What a PqqD family protein asks of a nanobody, one replacement at a time

The target is a PqqD family protein from an unclassified Brachybacterium, and the chain used here may be just one domain of it. The family's namesake is a small peptide-binding protein that helps make the redox cofactor PQQ.

Target sequence: MRYRLKDLVHDEHEDGTMWVGALPHGPIVQVTGAGLLVMDAMLAAEGEPRDAAEITAFLRTMYEDLPVEAEGMIAEFLRELEQLGVVEQEH

The binder is a nanobody, a single antibody domain that reaches its target through three loops called CDRs.

Starting nanobody: EVQLVESGGGVVQPGGSLRLSCAASGSTYTRYSMAWYRQAPGKQRELVALIDPDGNTESADSVKGRFTISRVNAKDTVYLQMNSLRPEDTALYYCYMGVSLIGMRVFYWGQGTLVTVSS

Predicted structure:
């Protein structure tokens, strides 16, 4: 499943976290830890849709110690972000 | 989709009691914190009481001994028992749910329920 960041992403980060909201009535999401790496990969794509495998491959070019389960974890993270209105599925 | 549905606000005389309720409808989370915040006109929003996933509670010093937070996990519902109410407790009371997931924390807010303490 391919996703891209929605235009509703408002705030990057203050103390090494990223704050995102689907205004005006959506939940507020604080992206932390490993989630920030996924968000950086999505931002680097500049609006191009990406799936979990593509994001994982990108991150493996930058980090040697990604878990064996990274692709599955990234897929779940993207699914959660889509349900929260932060990303949207490719049409 | 999670919605926080608040009830129990109203007008009460000083020294009276109220019980606020908040149900987290549509939630599939198994571990989360719930809390009550309040905001009086011209003031910053402040934490009133919090209950964590394990049932540990915390309360603001200004309400200790008067307000009690509790939850019923089977109903995904949190309560705030407010006793010995004072005029300075007048505020809009917001329900809050906080969830920690891998790579993110998610924060939900209710629309608020008004508590007015006056004669």
């Amino acid at each position: 499943m391919r996703y891209r960041l929605k235009d509703l992403v408002h705030d990057e980060h203050e103390d090494g976290t990223m704050w995102v909201g689907a205004l005006p009535h959506g939940p507020i999401v604080q992206v932390t830890g490993a989630g920030l790496l996924v968000m950086d990969a999505m931002l680097a794509a500049e609006g191009e849709p990406r799936d979990a495998a593509e994001i994982t491959a990108f991150l493996r070019t930058m980090y040697e110690d990604l878990p064996v389960e990274a692709e599955g974890m990234i897929a779940e993270f993207l699914r959660e972000l889509e349900q929260l209105g932060v990303v949207e599925q490719e049409h | 989709e999670v919605q926080l549905v608040e009830s129990g606000g109203g007008v009460v005389q000083p020294g009276g009691s109220l019980r606020l309720s908040c149900a987290a409808s549509g939630s599939t989370y198994t571990r989360y914190s719930m809390a009550w915040y309040r905001q009086a006109p011209g003031k910053q929003r402040e934490l009133v009481a919090l209950i964590d996933p394990d049932g540990n509670t915390e309360s603001a010093d200004s309400v200790k001994g008067r307000f009690t937070i509790s939850r019923v996990n089977a109903k995904d519902t949190v309560y705030l028992q407010m006793n010995s109410l004072r005029p300075e407790d007048t505020a809009l009371y917001y329900c809050y749910m906080g969830v920690s997931l891998i790579g993110m924390r998610v924060f939900y807010w209710g629309q608020g329920t008004l508590v007015t303490v006056s004669s």

Both chains are numbered straight through from their first residue, not by an antibody scheme. The structures and the rankings below are all computed; nothing here has been measured, so every effect on binding is a prediction.

The site on the target combines a strand and its flanks (W19, P27, I28, V29, Q30, V31, T32) with helical residues (A34, G35, M73, I74, E76, F77, E80, L81, L84). Most of it is greasy, with two acids, E76 and E80, among the helical residues. The starting nanobody meets it with CDR3. Backbone hydrogen bonds link binder residues G103, R105 and F107 to target residues T32, Q30 and I28. Between and beyond them, binder side chains L101, M104, V106 and Y108 rest on the target's surface. Each step below is judged against the incumbent, the best design so far, which at first is the starting nanobody.

Q: Step 1 makes two neighbouring replacements near the end of CDR3, F107Y and Y108K. One adds a hydroxyl to an aromatic ring; the other trades a ring for a positive charge. How does the pair rank?

A: It ranks far worse, and the incumbent stays. In the incumbent, F107 sits against the target's W19 and I28 and pairs with I28 through its backbone, while Y108 covers P27. With both changed, the model no longer settles on a trustworthy pose, so no new contacts can be read. Losing the ring that covers P27 may contribute, but the two replacements can't be separated.

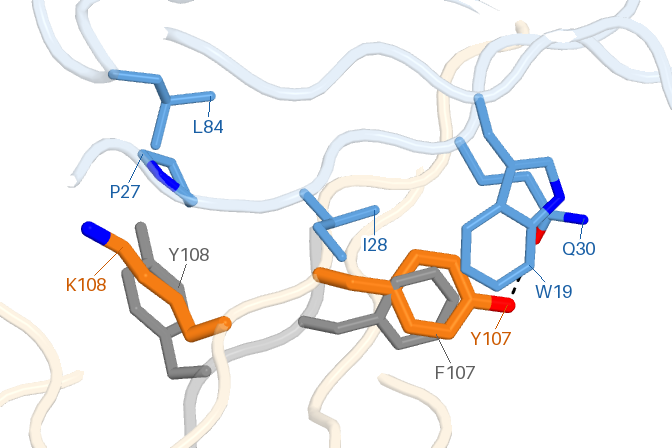
Close-up of F107Y and Y108K, with the old side chains in gray, the new ones in orange and target residues W19, P27, I28, Q30 and L84 in blue. Here and below, any dashes link polar atoms that lie close in one sampled model; only those that persist from model to model count as bonds in the text.

Q: Step 2 changes position 108 alone, with Y108N. Can a small polar side chain stand in for the tyrosine?

A: Predicted affinity is lower, so the incumbent is kept. The tyrosine's contact is with the target's P27, and the asparagine variant gives no reliable pose to replace it. A likely reason is that asparagine is smaller and more polar than tyrosine, and offers no aromatic face to a greasy proline.

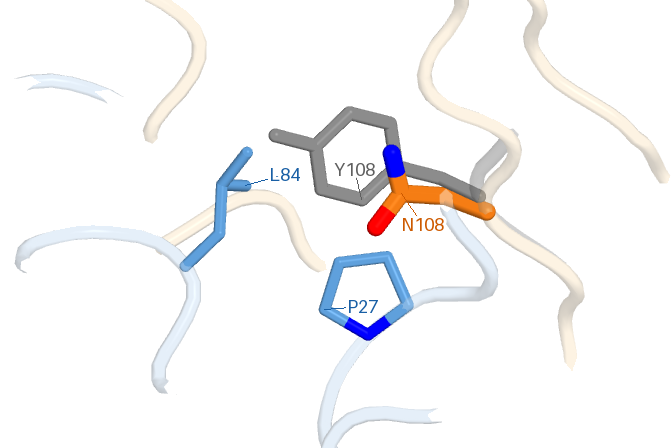
Close-up of Y108N near target residues P27 and L84.

Q: Step 3 combines R105L, in the middle of CDR3, with Y108E. What do a greasy side chain at 105 and an acid at 108 do together?

A: This design ranks worse and is dropped. R105 starts out bonded to the target's Q30 through both backbone and side chain. In the variant the binder sits differently: L105 now pairs with the backbone of A34 and rests against A34, G35, M73 and F77, while E108 has no lasting contact. The leucine does find greasy company, but only in a changed pose, and the result can't be pinned on either replacement.

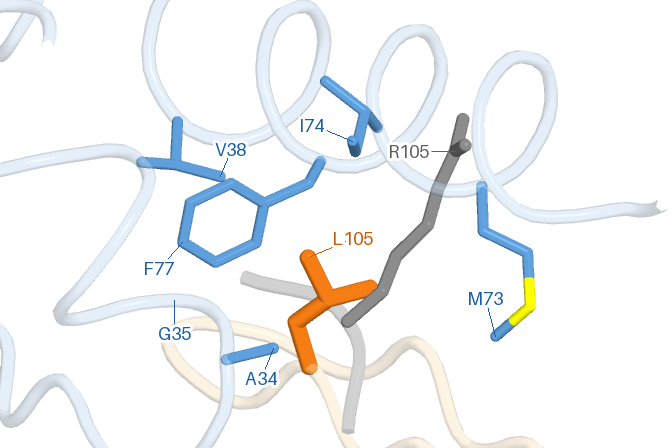
Close-up of R105L, the old binder laid onto the new pose, with target residues A34, G35, V38, M73, I74 and F77.

Q: Step 4 returns to positions 107 and 108 with F107H and Y108W. What happens when both residues stay ring-shaped but change in size and polarity?

A: The pair ranks better and becomes the new incumbent. H107 keeps the old contacts with the target's W19 and I28, including the backbone pairing, and adds a hydrogen bond to Q30. W108 still covers P27 and now reaches L84 as well. Elsewhere, the binder's Y29, in CDR1, gains a hydrogen bond to E80. The tryptophan's larger aromatic surface probably helps, though the two replacements are not tested apart.

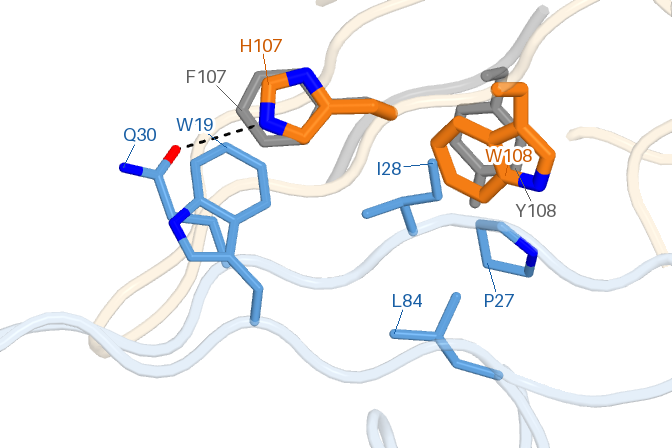
Close-up of F107H and Y108W near target residues W19, P27, I28, Q30 and L84.

Q: Step 5 joins Y29F in CDR1 to M104F in CDR3. The first removes a hydroxyl; the second puts a ring where a flexible chain was. Does the interface hold?

A: Predicted affinity is far lower, and the incumbent remains. Y29 had been hydrogen-bonded to the target's E80, something phenylalanine cannot do. M104 had been nestled among V29, F77 and L81. The model offers no dependable pose for the variant, so the share of each replacement stays unknown.

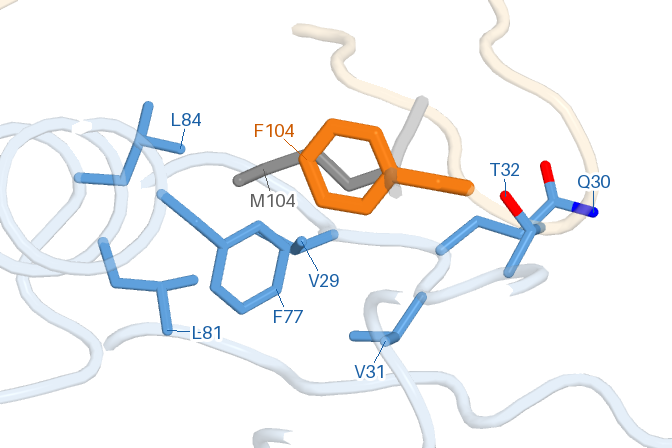
Close-up of M104F, laid onto the earlier design's pose, with target residues V29, Q30, V31, T32, F77, L81 and L84.

Q: Step 6 is L101R, early in CDR3. Does a positive charge pay off beside an acidic residue?

A: It ranks level with the incumbent, which is therefore kept. L101 touches the target's E80; R101 still does, and adds a salt bridge, as expected between opposite charges. Meanwhile the binder's Y29 loses its hydrogen bond to that same E80. The gain and the loss may roughly cancel.

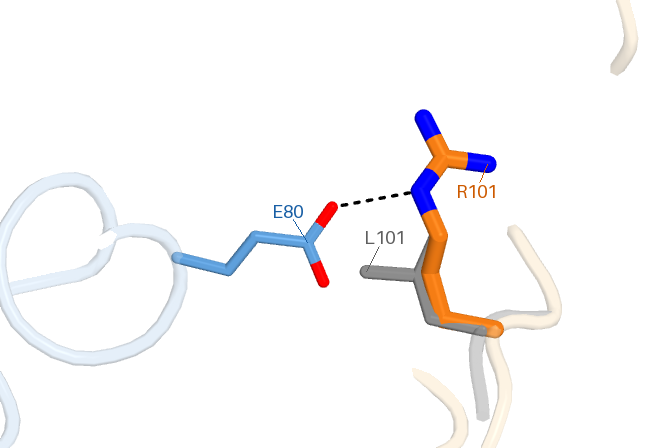
Close-up of L101R near target residue E80.

Q: Step 7 pairs two conservative replacements, R105K and W108Y. Does the binder notice?

A: Hardly: the ranking is about even, and the incumbent is not replaced. K105 keeps the backbone pairing with the target's Q30 that R105 had. Y108 still covers P27 but gives up the tryptophan's contact with L84, and Y29 again loses its bond to E80. That the backbone does the work at 105 may explain why lysine is tolerated there.

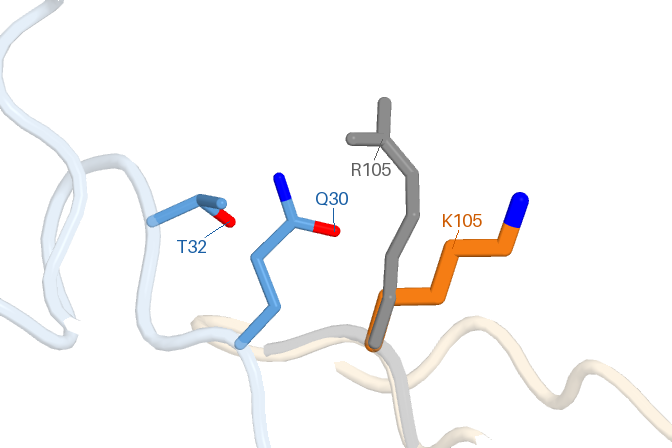
Close-up of R105K near target residues Q30 and T32.

Q: Step 8 trims two side chains to stubs, L101A and M104A. How much do those greasy chains matter?

A: The trimmed design ranks far worse, leaving the incumbent in place. L101 had touched the target's E80, and M104 had filled in against V29, F77 and L81. Alanine is much smaller than either original, so lost greasy contact is a fair guess at the cause. No credible pose emerges to confirm it, or to divide the loss between the two positions.

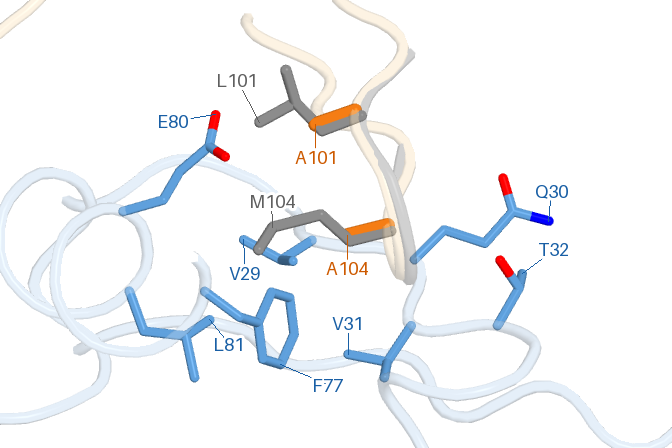
Close-up of M104A and L101A near target residues V29, Q30, V31, T32, F77, E80 and L81.

Q: Step 9 tries M104Y together with R105K. Can a large ring with a hydroxyl take the methionine's place?

A: Predicted affinity drops sharply, and the incumbent carries on. M104 was in contact with the target's V29, F77 and L81, and R105 was paired with Q30 through its backbone. Neither set of contacts can be traced in the variant, because its modelled pose is not reliable. Lysine at 105 ranked level in step 7, though with a different partner, so suspicion falls on the tyrosine without settling the matter.

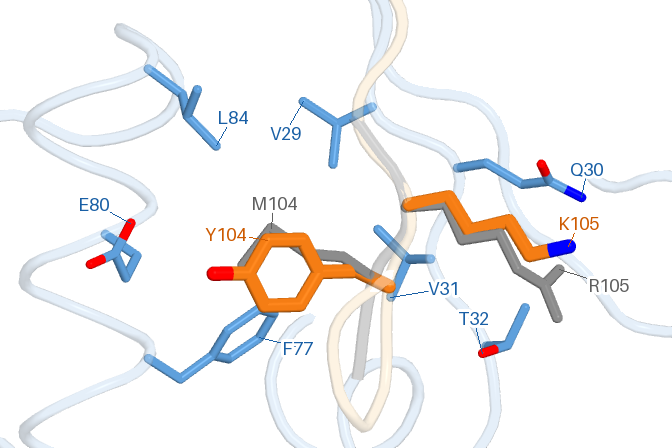
Close-up of M104Y and R105K near target residues V29, Q30, V31, T32, F77, E80 and L84.

Q: Step 10 tests position 104 by itself, with M104R. What does a long, charged side chain do there?

A: It ranks far worse, so the methionine stays. Around M104 lie the target's V29, F77 and L81, all greasy, and a positive charge is poorly suited to such company. That is the likely reason here, although uncharged side chains at 104 have also come with large losses. Once more, the model gives no firm pose to inspect.

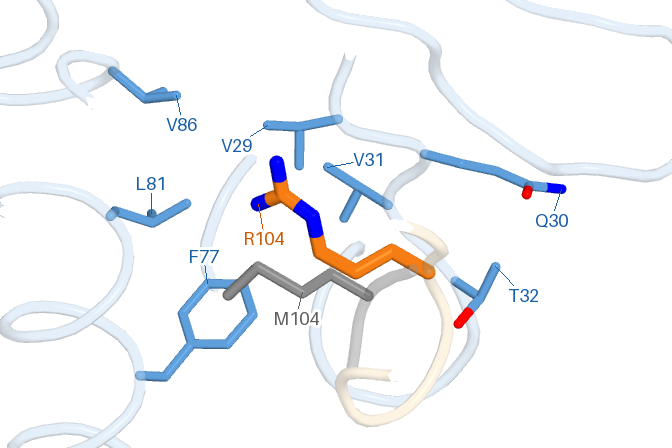
Close-up of M104R, laid onto the earlier design's pose, with target residues V29, Q30, V31, T32, F77, L81 and V86.

Q: Step 11 gives the bare glycine at 103 a polar side chain, G103Q, and enlarges its neighbour with V106I. Do the additions help?

A: They do not; the design ranks worse and is set aside. Yet the contacts look richer. Q103 keeps the backbone pairing with the target's T32 and adds another backbone bond to it, while its side chain bonds to the backbone of A34 and G35 and touches F77. I106 keeps V106's contacts with P27 and L84, and M104 gains E80. Nothing in these contacts explains the lower ranking.

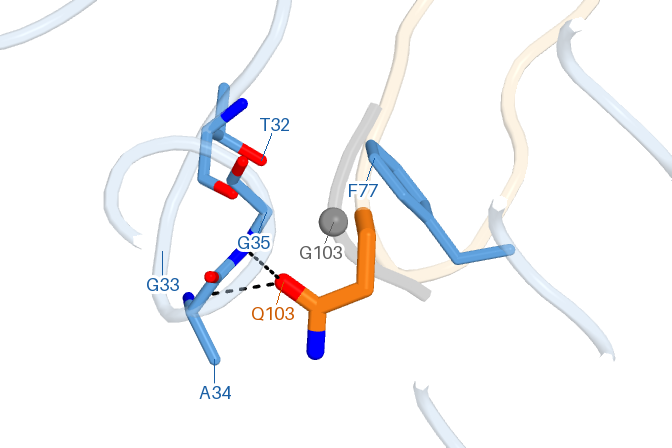
Close-up of G103Q near target residues T32, G33, A34, G35 and F77.

Q: Step 12 makes two replacements away from the direct contacts, T57I in CDR2 and S100D at the start of the CDR3 stretch. Can they matter at all?

A: Predicted affinity is higher, and this design becomes the incumbent. Neither T57 nor S100 has a steady contact with the target, and neither do I57 and D100. The contacts therefore offer no explanation, and the gain belongs to the pair.

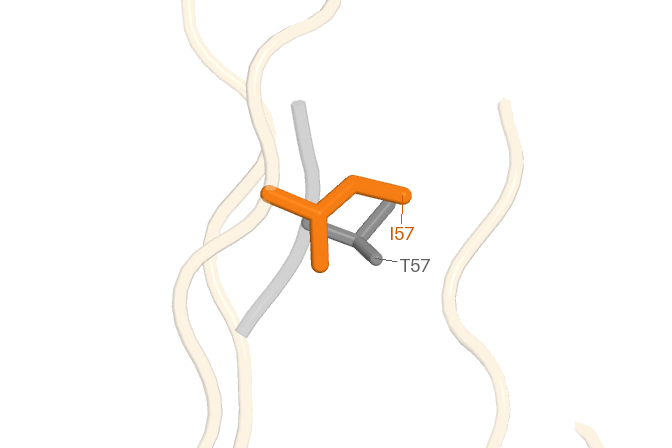
Close-up of T57I, with no target residue close enough to be drawn.

Q: Step 13 pairs G103S, a small polar addition, with M104F. How does this combination fare?

A: Far worse than the incumbent, which stands. G103 had paired with the target's T32 through its backbone, and M104 had rested on V29, F77 and L81. The variant yields no pose worth trusting. Phenylalanine at 104 has now been part of two heavy losses, each time with a partner, so its own effect remains unproven.

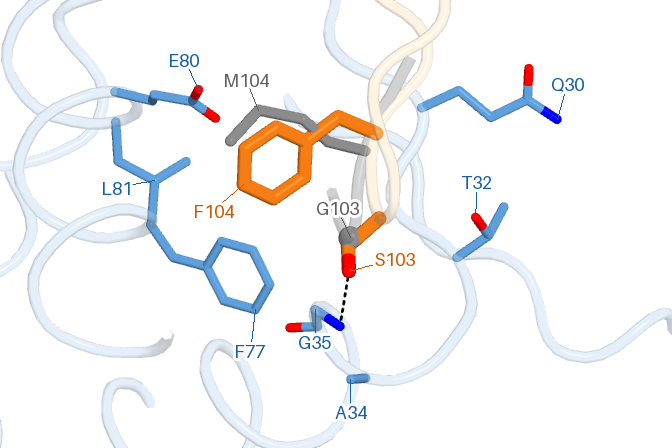
Close-up of M104F and G103S near target residues Q30, T32, A34, G35, F77, E80 and L81.

Q: Step 14 is a single replacement, G103Y. What does a large aromatic side chain do where there was none?

A: It ranks better and is carried forward as the incumbent. The backbone pairing with the target's T32 survives, joined by a second backbone bond to that residue. The new ring spreads over A34, G35, M73 and F77, surface that glycine had no side chain to cover. Nearby, the binder's I102 gains E76 and F77, and M104 gains L84. Added aromatic and greasy contact is the likely source of the improvement.

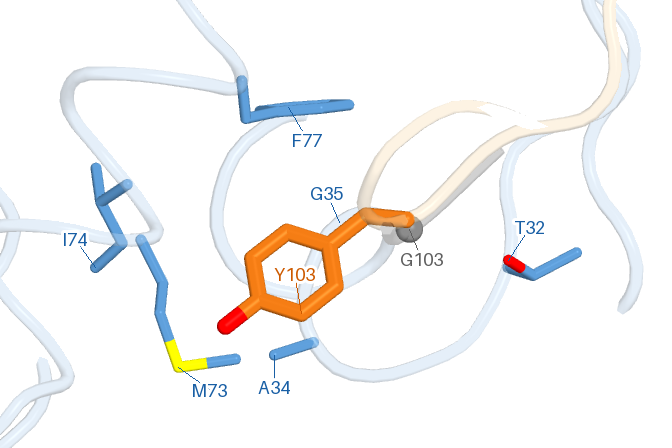
Close-up of G103Y near target residues T32, A34, G35, M73, I74 and F77.

Q: Step 15 changes two adjacent residues, I102F and Y103N. Can a ring at 102 make up for losing one at 103?

A: Predicted affinity falls, and the incumbent is retained. I102 had touched the target's M73, E76 and F77; F102 keeps only M73. N103 preserves both bonds to T32 and still meets A34, G35 and F77, but not M73. L101 loses E80, and M104 loses E80 and L84. The thinner set of contacts fits the result, without showing which replacement is responsible.

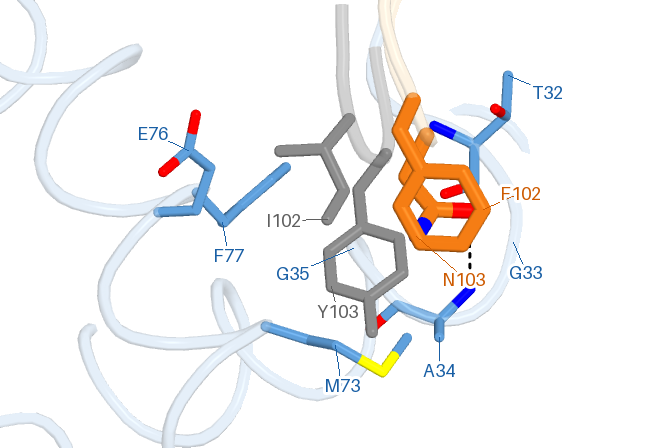
Close-up of Y103N and I102F near target residues T32, G33, A34, G35, M73, E76 and F77.

Q: Step 16 puts a small polar residue at 102 and a branched greasy one at 103, with I102T and Y103I. Is greasiness at 103 enough?

A: Not in this pairing, which ranks far worse and is discarded. T102 makes no steady contact, so I102's hold on the target's M73, E76 and F77 is gone. I103 keeps one bond to T32 and touches G35 and F77, but loses A34 and M73. L101 also leaves E80. New contacts from M104 to V31 and from R105 to Q30 evidently don't compensate.

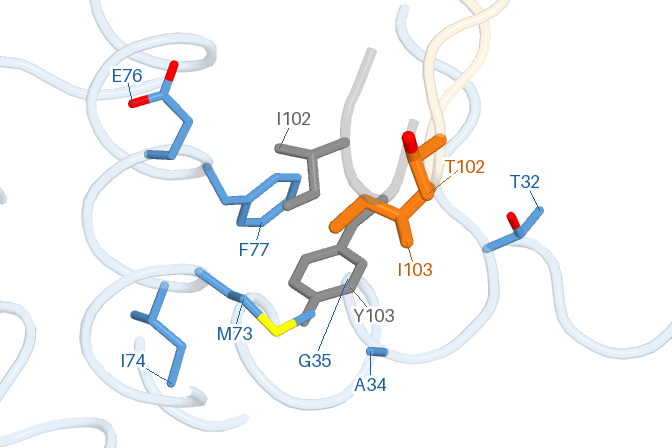
Close-up of Y103I and I102T near target residues T32, A34, G35, M73, I74, E76 and F77.

Q: Step 17 combines I102R with M104Y. Could an arginine at 102 exploit the acids nearby?

A: The model says no: the design ranks far worse, and the incumbent holds. R102 merely brushes the target's T32, forming no link to E76 or E80 and giving up M73, E76 and F77. Y104 keeps V29, F77, E80 and L84 and gains a hydrogen bond to E80, but loses L81. L101 lets go of E80 too. Both positions changed, so the blame is shared.

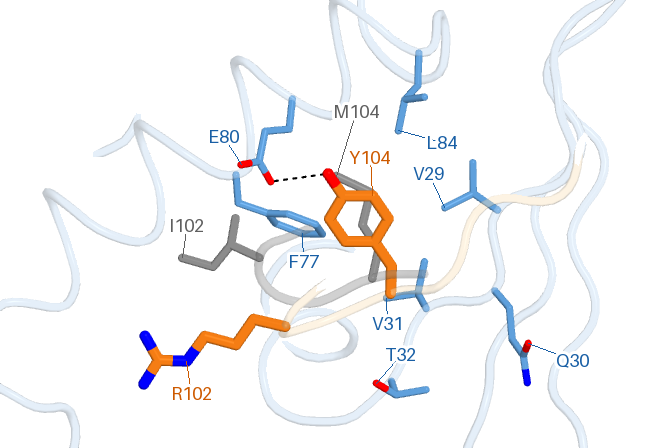
Close-up of M104Y and I102R near target residues V29, Q30, V31, T32, F77, E80 and L84.

Q: Step 18 isolates M104Y. What does the tyrosine do without a partner?

A: On its own, it brings a far lower predicted affinity, and the methionine is kept. The direct contacts are the same as in step 17, with L81 lost and a hydrogen bond to the target's E80 gained. Around it, L101 loses E80, and I102 loses M73 and E76. The bulky, rigid ring may disturb its neighbours, though the contacts alone hardly account for so large a drop.

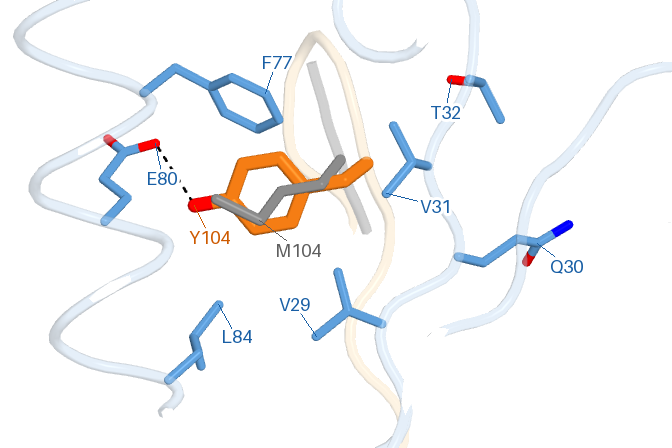
Close-up of M104Y near target residues V29, Q30, V31, T32, F77, E80 and L84.

Q: Step 19 joins L101D to Y103I. What happens when an acid is placed at 101?

A: The result ranks far worse, and the incumbent is unchanged. D101 lies close to the target's E80, and two negative charges should repel. I103 keeps one bond to T32 and its contact with F77, but loses A34, G35 and M73. I102 loses all three of its contacts, while V106 picks up V29. Repulsion is a plausible part of the story, but Y103I came along with it.

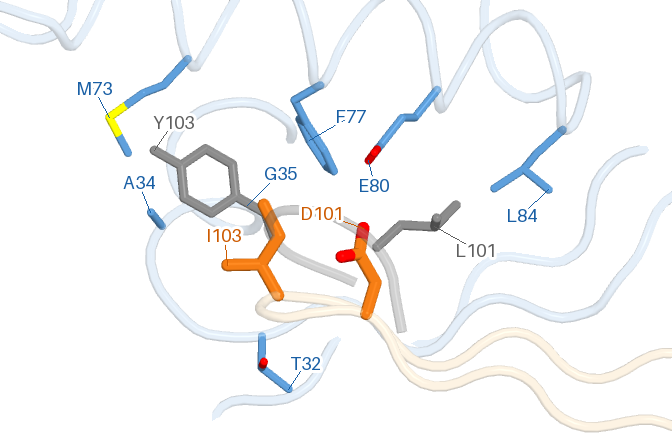
Close-up of Y103I and L101D near target residues T32, A34, G35, M73, F77, E80 and L84.

The best design overall is therefore the incumbent from step 14, carrying T57I, S100D, G103Y, F107H and Y108W. It ranks far better than the starting nanobody, and its modelled interface is a confident one.

Final nanobody: EVQLVESGGGVVQPGGSLRLSCAASGSTYTRYSMAWYRQAPGKQRELVALIDPDGNIESADSVKGRFTISRVNAKDTVYLQMNSLRPEDTALYYCYMGVDLIYMRVHWWGQGTLVTVSS

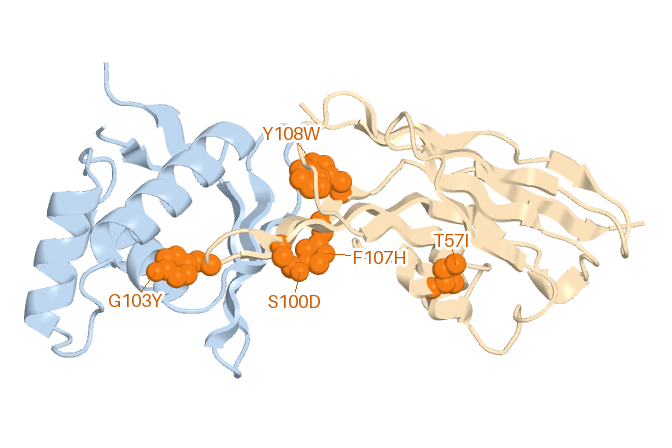
The whole final complex, with the target in pale blue, the binder in pale orange and the side chains that differ from the start as orange spheres.

What does this target want from a binder? The predictions favor a CDR3 that pairs with the target's strand through its backbone, at binder positions 103, 105 and 107, and covers the greasy surface around it with well-chosen side chains.

Position 104 is the most demanding. Methionine, set among the target's V29, F77, E80, L81 and L84, is the only residue that works there in these predictions. Arginine and tyrosine each rank far worse alone, and phenylalanine and alanine do so in combinations. Greasiness by itself is not enough.

Position 103 favors a large aromatic. Tyrosine improves on glycine by itself, covering A34, G35, M73 and F77. Glutamine, serine, asparagine and isoleucine all appear in designs that rank lower, but always with a partner. Isoleucine at 102 looks worth keeping for its contacts with M73, E76 and F77, with the same reservation about its alternatives.

At 101, leucine and arginine rank about level beside E80. An acid there is best avoided on charge grounds, though it was tried only with a second replacement. At 105 the backbone bond to Q30 seems to matter most: lysine is tolerated alongside W108Y, while leucine came with a shifted pose.

At 108, an aromatic side chain over P27 is favored. Asparagine alone ranks worse, and lysine and glutamate appear in losing pairs. Tryptophan arrived together with histidine at 107, so they share that gain. Valine at 106 touches P27 and L84, but its one alternative came with another change and settles little.

Finally, T57I and S100D improve the ranking together without touching the target, and contact counting would have missed them. Step 11 teaches the reverse: more contacts do not guarantee a better predicted binder.